# Fitting a helical minibinder to the G domain of HflX

A protein surface that mixes oily and charged side chains poses a chemical problem. A binder gains by covering the hydrophobic groups, but risks cutting nearby charges off from water without offering them a partner. One such site lies on the Hflx-type G domain of the GTPase HflX from Treponema denticola, where leucines, valines and a phenylalanine share a mostly helical surface with glutamates, lysines and an arginine.

The target sequence: KIGAIVGYTNAGKSSLLKKLSGAEVFTEDKLFATLDAETRKVFLQTGEKNIQILLTDTVGFVSNLPHQLIDAFRSTLEEAALADFLIIVCDAAHPAMPECLEVTKKVLDELSCSDKPSIIAINKMDDIFDEAQLLNLKERYPEAVEISVTTGQGLEGLKKKITDIIIFDK

The starting design, a three-helix minibinder of 69 residues: PSEVQTMLEIMETDEWKEAIKVIKKLMKTVRQLLDNVYDSKKYQRLMARRERLYKEVGKYFNLIEKKFQ

Modelled complex:
């Protein structure tokens, strides 16, 4: 199974990939000449099962001028096409996080990727100190996994959701 | 306007809509590449198609870039 990590720039996609996979980079000459993004093996252990998946980091949506859009979408589109499931990473501390998430979902829907199993991972929860803000996030995104790559918060929950997708979807 | 608003405006253009159509063809071609990694002739044809589709997507994105400078 191949998973793709998508989301806006600086949401923590590369850090999440490194934290979940460690330092190993998976390369095969011809197979991964088709992939432009960094891909790593991730080993998931749940109970007695050991599951190996490939996770790839995609280039985030550009927050600046449109000329950077071409580079961002070229790589991201190939990885989304290959993925069996998606991890949509959001920055909990970003003031426009809900709007960024909705744009990401719209792009994925236009690409006919809305049928792929997906997990919303709200990152940087260690930067949230306001209890009202925490409750608002939980109410608005009850299915999301709240994580902090920096502290490790929520990563075991994220791994469990990934495992559930893989088991249910074969 | 914010980057989110700019992206929403881009998504309403004809150039974006045409780019999405080409991108869907590209996604299918990439999947076919993976299915045919060991068939040298078919792989080479699919790689050529991939490159052509990338250039076509780039054409539309260049037009968008000029519109939103």
């Amino acid at each position: 199974k191949i998973g793709a990590i998508v989301g806006y720039t600086n949401a923590g996609k590369s850090s999440l990939l490194k934290k979940l996979s460690g330092a190993e980079v998976f390369t095969e000459d011809k197979l991964f000449a088709t992939l432009d993004a960094e891909t790593r093996k991730v080993f998931l252990q749940t109970g007695e099962k050991n599951i190996q998946i490939l996770l790839t980091d995609t280039v985030g949506f550009v927050s600046n001028l449109p000329h950077q859009l071409i580079d961002a979408f070229r790589s991201t589109l190939e990885e989304a096409a290959l993925a069996d499931f998606l991890i949509i990473v959001c920055d909990a501390a970003h003031p426009a996080m809900p709007e960024c998430l909705e744009v990401t979902k719209k792009v994925l829907d236009e690409l006919s990727c809305s049928d792929k199993p997906s997990i919303i991972a709200i990152n940087k929860m260690d930067d949230i100190f306001d209890e009202a803000q925490l409750l608002n996030l939980k109410e608005r995104y009850p299915e999301a996994v709240e994580i902090s790559v920096t502290t490790g918060q929520g990563l075991e929950g994220l791994k469990k959701k990934i495992t559930d997708i893989i088991i249910f979807d074969k | 306007p914010s980057e989110v608003q700019t992206m929403l405006e881009i998504m309403e253009t004809d150039e974006w809509k045409e780019a999405i159509k080409v991108i869907k063809k590209l996604m299918k071609t990439v999947r076919q590449l993976l299915d045919n990694v060991y068939d040298s002739k078919k792989y080479q044809r699919l790689m050529a198609r991939r490159e052509r589709l990338y250039k076509e997507v780039g054409k539309y994105f260049n037009l968008i870039e000029k519109k939103f400078q």

Every structure here is a computed model, and every binding outcome is a prediction drawn from those models rather than a measurement. Each variant makes one or more substitutions in the best binder so far, called the reference, and is compared with it.

## 1. What does Lys24 to Leu do?

The variant performs about as well as the starting design in silico, so the reference stays. On binder helix 2, lysine hydrogen bonds to the target's Ser112 and Glu110 backbone and rests against Leu111. Leucine keeps only the Leu111 contact and the pose shifts, suggesting that those hydrogen bonds are dispensable or compensated for.

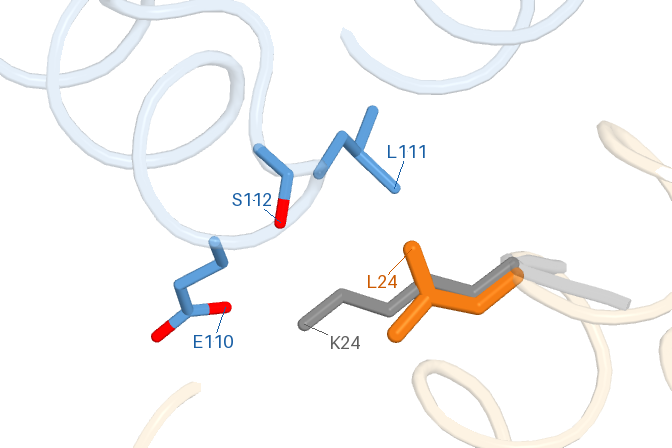
Lys24 to Leu, with the old side chain in gray, the new one in orange, and target Glu110, Leu111 and Ser112 in blue. These views use one predicted model apiece and draw its polar contacts as dashes; a bond that most other predictions lack is treated as absent in the text.

## 2. How does Tyr43 to Phe fare?

It outperforms the reference in silico and is carried forward. This helix 3 tyrosine lies against target Lys30, while phenylalanine also reaches target Leu31. Removing the hydroxyl may let the ring settle more comfortably against nonpolar atoms. Nearby, binder Met47 gains contact with target Thr34.

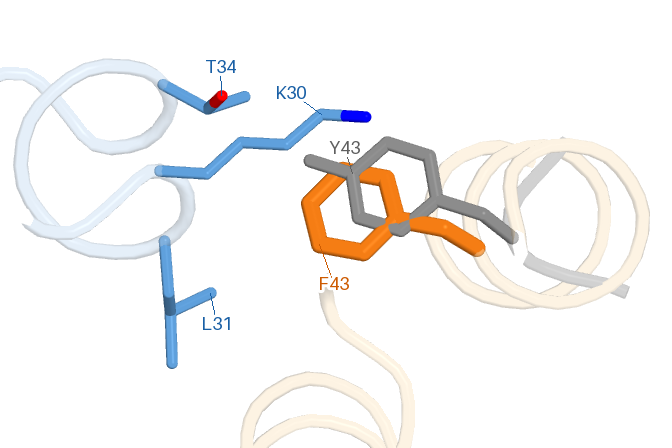
Tyr43 to Phe beside target Lys30, Leu31 and Thr34.

## 3. What happens with Leu33 to Met plus Glu65 to Gln?

Together they underperform in silico, and the pair is dropped. On helix 2, methionine sits against target Leu31, which leucine only grazes. On helix 3, glutamine adds target His67 to the existing Pro66 contact. These added contacts do not explain the decline, and neither substitution can be blamed alone.

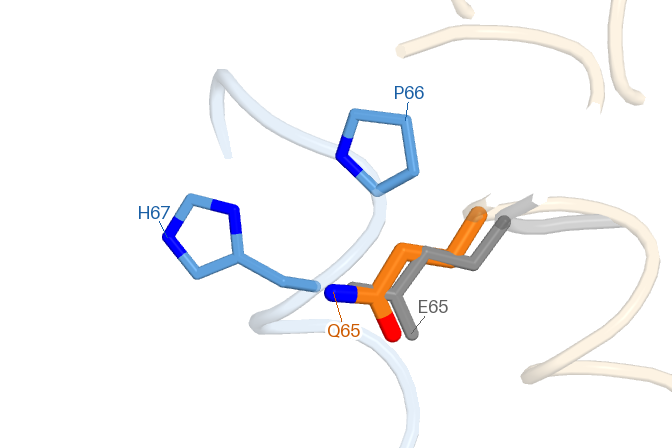
Glu65 to Gln near target Pro66 and His67.

## 4. What comes of Val37 to Lys?

Predicted performance is essentially unchanged, and valine stays. From the loop between binder helices 2 and 3, valine brushes target Lys30 and Leu31, whereas lysine brushes target Asp29. Opposite charges attract, but such a glancing encounter probably offers little.

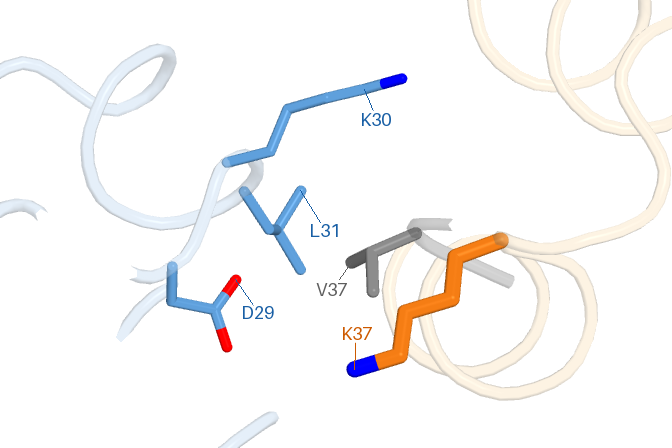
Val37 to Lys with target Asp29, Lys30 and Leu31.

## 5. How does the binder respond to Ile23 to Met?

This variant probably underperforms in silico and is set aside. The longer side chain on helix 2 keeps target Leu77 and Leu111 and adds Phe73. Elsewhere, binder Met7 loses target Val103 and binder Val30 loses target Ala81, which may offset the local gain in this background.

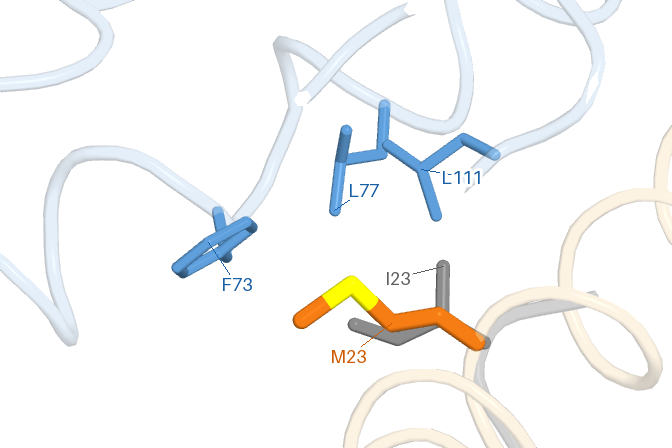
Ile23 to Met among target Phe73, Leu77 and Leu111.

## 6. What is the effect of Arg31 to Val?

The result is about level with the reference in silico, so it is not adopted. The helix 2 arginine only skims target Ala81, Leu82 and Asp84. Valine makes firmer contact with Ala81, but binder Val30 loses its own contact there, perhaps making this an even trade.

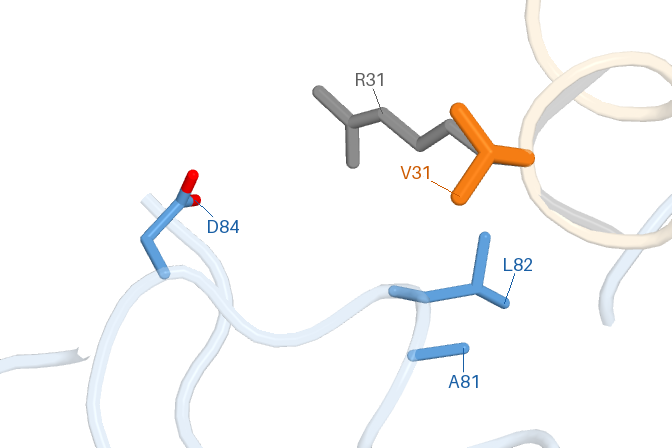
Arg31 to Val facing target Ala81, Leu82 and Asp84.

## 7. What if Glu3 to Pro accompanies Arg31 to Val?

In silico, the combination underperforms. Binder Val31 again meets target Ala81, while on helix 1 a glutamate with no steady partner becomes a proline that grazes target Leu65. Since the valine alone is neutral, suspicion falls on the proline, whose ring may constrain the start of the helix unfavorably.

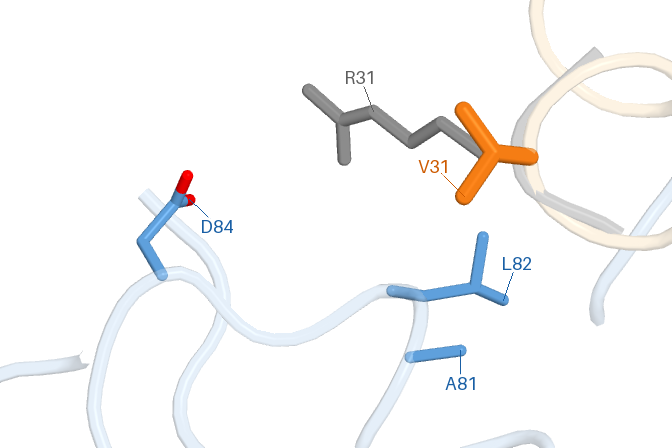
Arg31 to Val in the double variant, with target Ala81, Leu82 and Asp84.

## 8. Where does Val57 to Lys lead?

The variant underperforms by a wide margin in silico, and the binder can no longer be placed reliably on the target. This helix 3 valine has no steady target contact in the reference. A long, charged replacement may disturb the binder's own packing or crowd the interface, though neither explanation can be checked without a dependable pose.

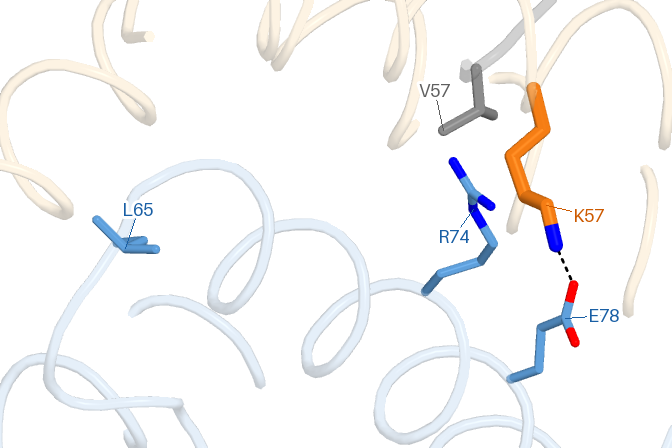
Val57 to Lys, shown with target Leu65, Arg74 and Glu78.

## 9. How does Tyr54 to Leu compare?

Leucine underperforms tyrosine in silico. From helix 3, the tyrosine both leans on target Glu78 and hydrogen bonds to it. Leucine contacts target Arg74 instead and has no hydroxyl to offer, so the likely cost is leaving the glutamate short of a polar partner.

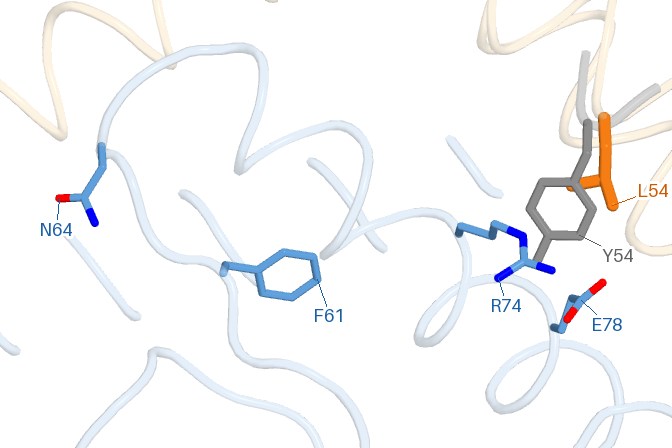
Tyr54 to Leu with the target's Phe61, Asn64, Arg74 and Glu78.

## 10. What do Ile23 to Met and Glu65 to Gln do together?

The pair underperforms in silico. Binder Met23 adds target Arg74 to its Leu77 and Leu111 contacts, and binder Gln65 keeps target Pro66 while gaining a hydrogen bond to its backbone. Both variants containing Gln65 fall behind, but neither isolates it, and the contacts supply no clear cause.

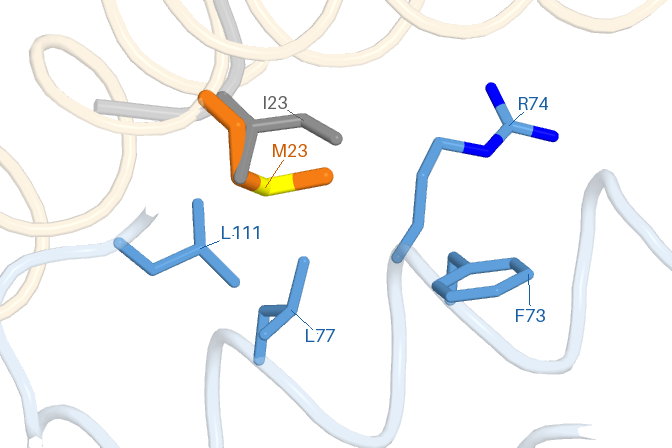
Ile23 to Met alongside target Phe73, Arg74, Leu77 and Leu111.

## 11. What follows from Arg50 to Gly?

This substitution underperforms severely in silico, leaving no trustworthy model of the complex. The helix 3 arginine lies along target Leu35 and forms a salt bridge with target Glu78. Glycine can do neither and also tends to destabilize helices, so both interface and fold may suffer.

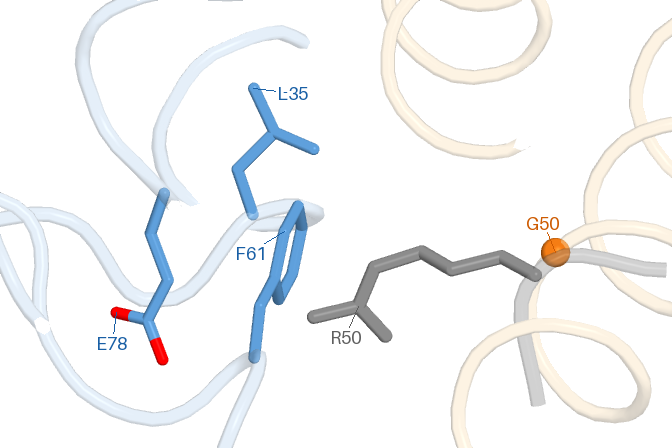
Arg50 to Gly with the target's Leu35, Phe61 and Glu78.

## 12. What about Arg50 to Tyr with Glu65 to Phe?

The reference outperforms this variant in silico. Binder Tyr50 retains target Leu35 but gives up the salt bridge to Glu78, while binder Phe65 spreads from target Pro66 onto Asn64 and Leu65. The pose also shifts. Losing the charge pair is a plausible cause, although the two substitutions cannot be separated.

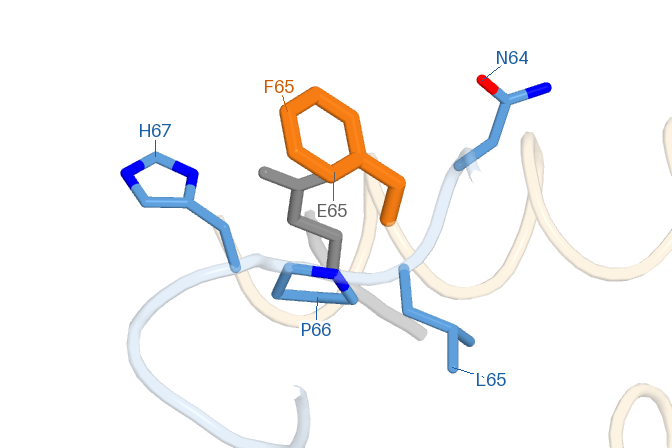
Glu65 to Phe beside target Asn64, Leu65, Pro66 and His67.

## 13. How does Met27 to Trp turn out?

Tryptophan underperforms in silico at this helix 2 position. It keeps methionine's contacts with target Ala81 and Leu111 and adds Leu77, Glu78 and Ala80. However, binder Val30 loses target Glu78 and binder Met47 loses target Thr34, suggesting that the bulky ring makes room at the expense of other contacts.

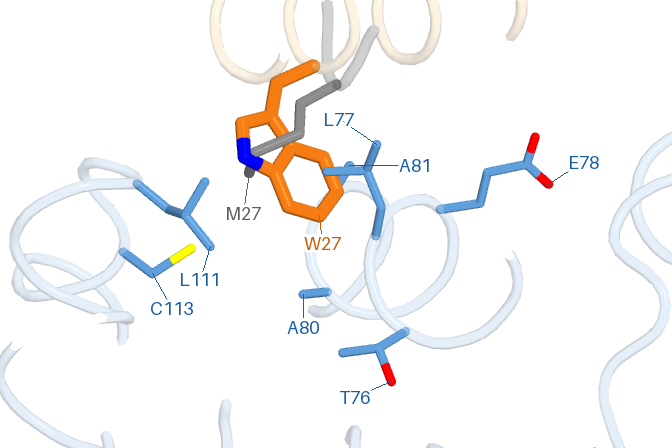
Met27 to Trp amid target Leu77, Glu78, Ala80, Ala81 and Leu111.

## 14. What results from Arg31 to Val plus Leu34 to Arg?

This helix 2 pair outperforms the reference in silico, and both substitutions join Phe43. Binder Val31 settles on target Ala81, which arginine only skimmed, and binder Arg34 preserves leucine's contacts with target Leu31 and Leu82.

Because Val31 alone is neutral, the gain seems to require Arg34, either by itself or in combination. Arginine's hydrocarbon stem may cover the leucines while its charged tip stays in water.

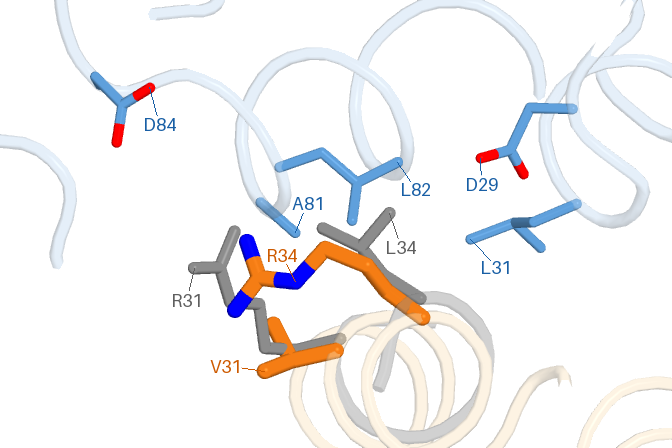
Leu34 to Arg and Arg31 to Val with target Asp29, Leu31, Ala81, Leu82 and Asp84.

## 15. What does Ile10 to Leu bring?

The two isomers roughly tie in silico, and isoleucine remains. On helix 1, it contacts target Pro66, whereas leucine only lightly touches target Leu65 and Leu69. Changes elsewhere may balance out: binder Glu12 gains a salt bridge to target Lys106, while packing around target Lys30 and Leu31 thins.

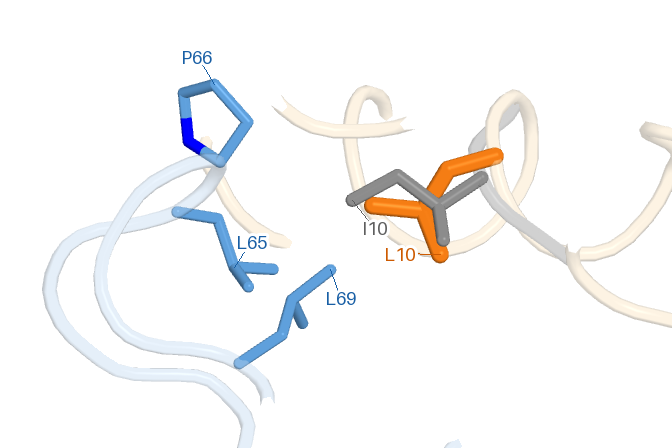
Ile10 to Leu near target Leu65, Pro66 and Leu69.

## 16. How does Leu33 to Met do on its own?

By a slight margin, it outperforms the reference in silico and is kept. Both side chains contact target Leu31, but binder Phe43 and Met47 now reach target Thr34, and binder Lys24 regains its hydrogen bond to the target's Glu110 backbone. Flexible methionine may help its surroundings settle. Its earlier appearance involved both Gln65 and a different reference, either of which could account for the contrast.

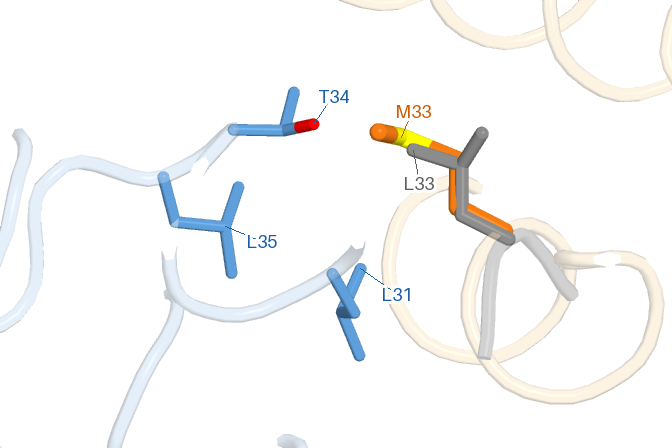
Leu33 to Met next to target Leu31, Thr34 and Leu35.

## 17. What happens with Val4 to Glu?

Little changes in the predicted outcome, so valine is retained. On helix 1, glutamate keeps valine's contacts with target Glu99 and Cys100 and adds Val103. An acid beside another acid might seem costly, but its charged end may be able to point toward water.

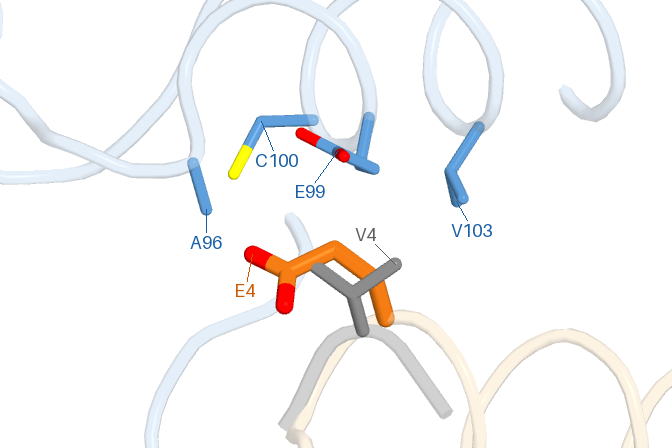
Val4 to Glu with target Ala96, Glu99, Cys100 and Val103.

## 18. How does Ile23 to Met fare in the current reference?

Here it outperforms isoleucine in silico and is carried forward. As in variant 5, methionine adds target Phe73 to Leu77 and Leu111. This time no contacts are lost elsewhere, and binder Ile20 gains target Leu111. With Val31, Met33 and Arg34 now on the same binder helix, the longer side chain may fit without displacing other residues.

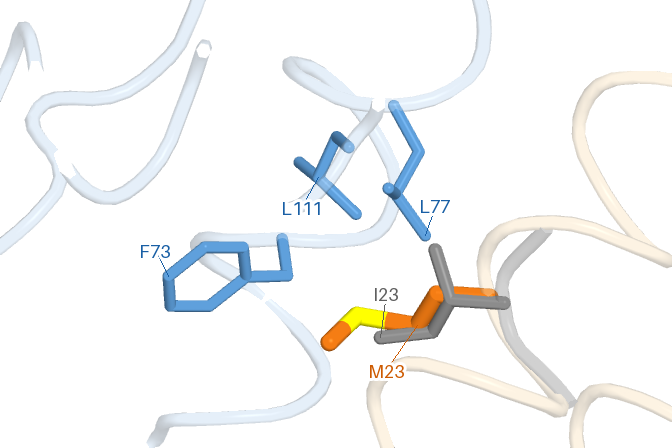
Ile23 to Met in the updated binder, with target Phe73, Leu77 and Leu111.

## 19. What is the effect of Val57 to Leu?

The variant is on a par with the reference in silico, and valine stays. In this background, both side chains reach from helix 3 to target Ile70. Set beside the lysine result, this suggests that the position accepts a little extra bulk more readily than a charge.

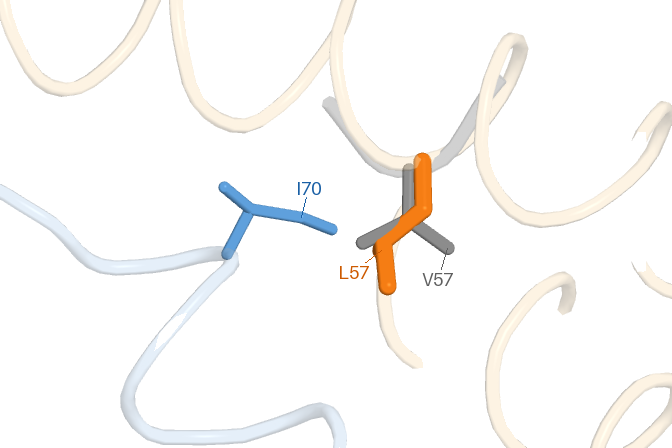
Val57 to Leu against target Ile70.

## The best design and what this target wants

Variant 18 is the best overall and far outperforms the starting design in silico, with moderate confidence in its predicted interface. It carries Ile23 to Met, Arg31 to Val, Leu33 to Met, Leu34 to Arg and Tyr43 to Phe.

Its sequence: PSEVQTMLEIMETDEWKEAIKVMKKLMKTVVQMRDNVYDSKKFQRLMARRERLYKEVGKYFNLIEKKFQ

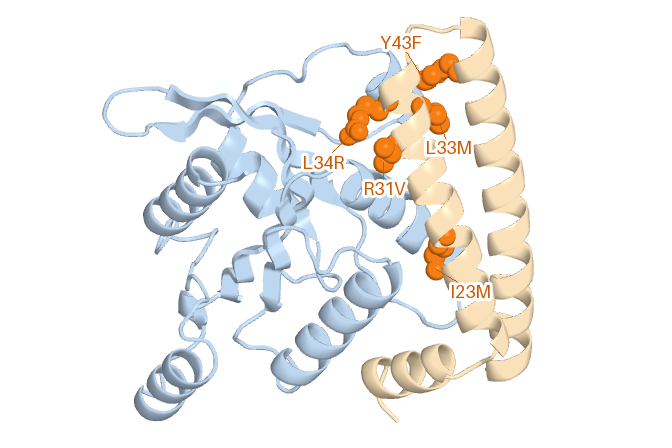
The final complex, with the target in pale blue, the binder in pale orange and side chains that differ from the start as orange spheres.

The predictions favor broad hydrophobic coverage. Binder Met7, Trp16, Met23 and Phe61 gather around target Phe73, while binder Met23 and Met27 cover target Leu77 and Leu111. Around target Leu31, the favored binder residues are phenylalanine at 43, flexible methionine at 33 and arginine at 34, the last tested only alongside valine at 31. Methionine at 23 is favored only in the background containing all of these.

The models also favor polar partners for target Glu78: a salt bridge from binder Arg50 and a hydrogen bond from binder Tyr54. Binder position 57 suits a modest aliphatic side chain, while positions 4, 10, 24 and 37 tolerate the alternatives tried.

The predictions argue against glycine at binder position 50 and lysine at 57 most strongly, and also against leucine at 54, tryptophan at 27 and probably proline at 3. They favor keeping Glu65, though it is never changed alone. Above all, they favor judging a side chain by its effect on the whole interface, since extra local contacts often accompany a poorer predicted result.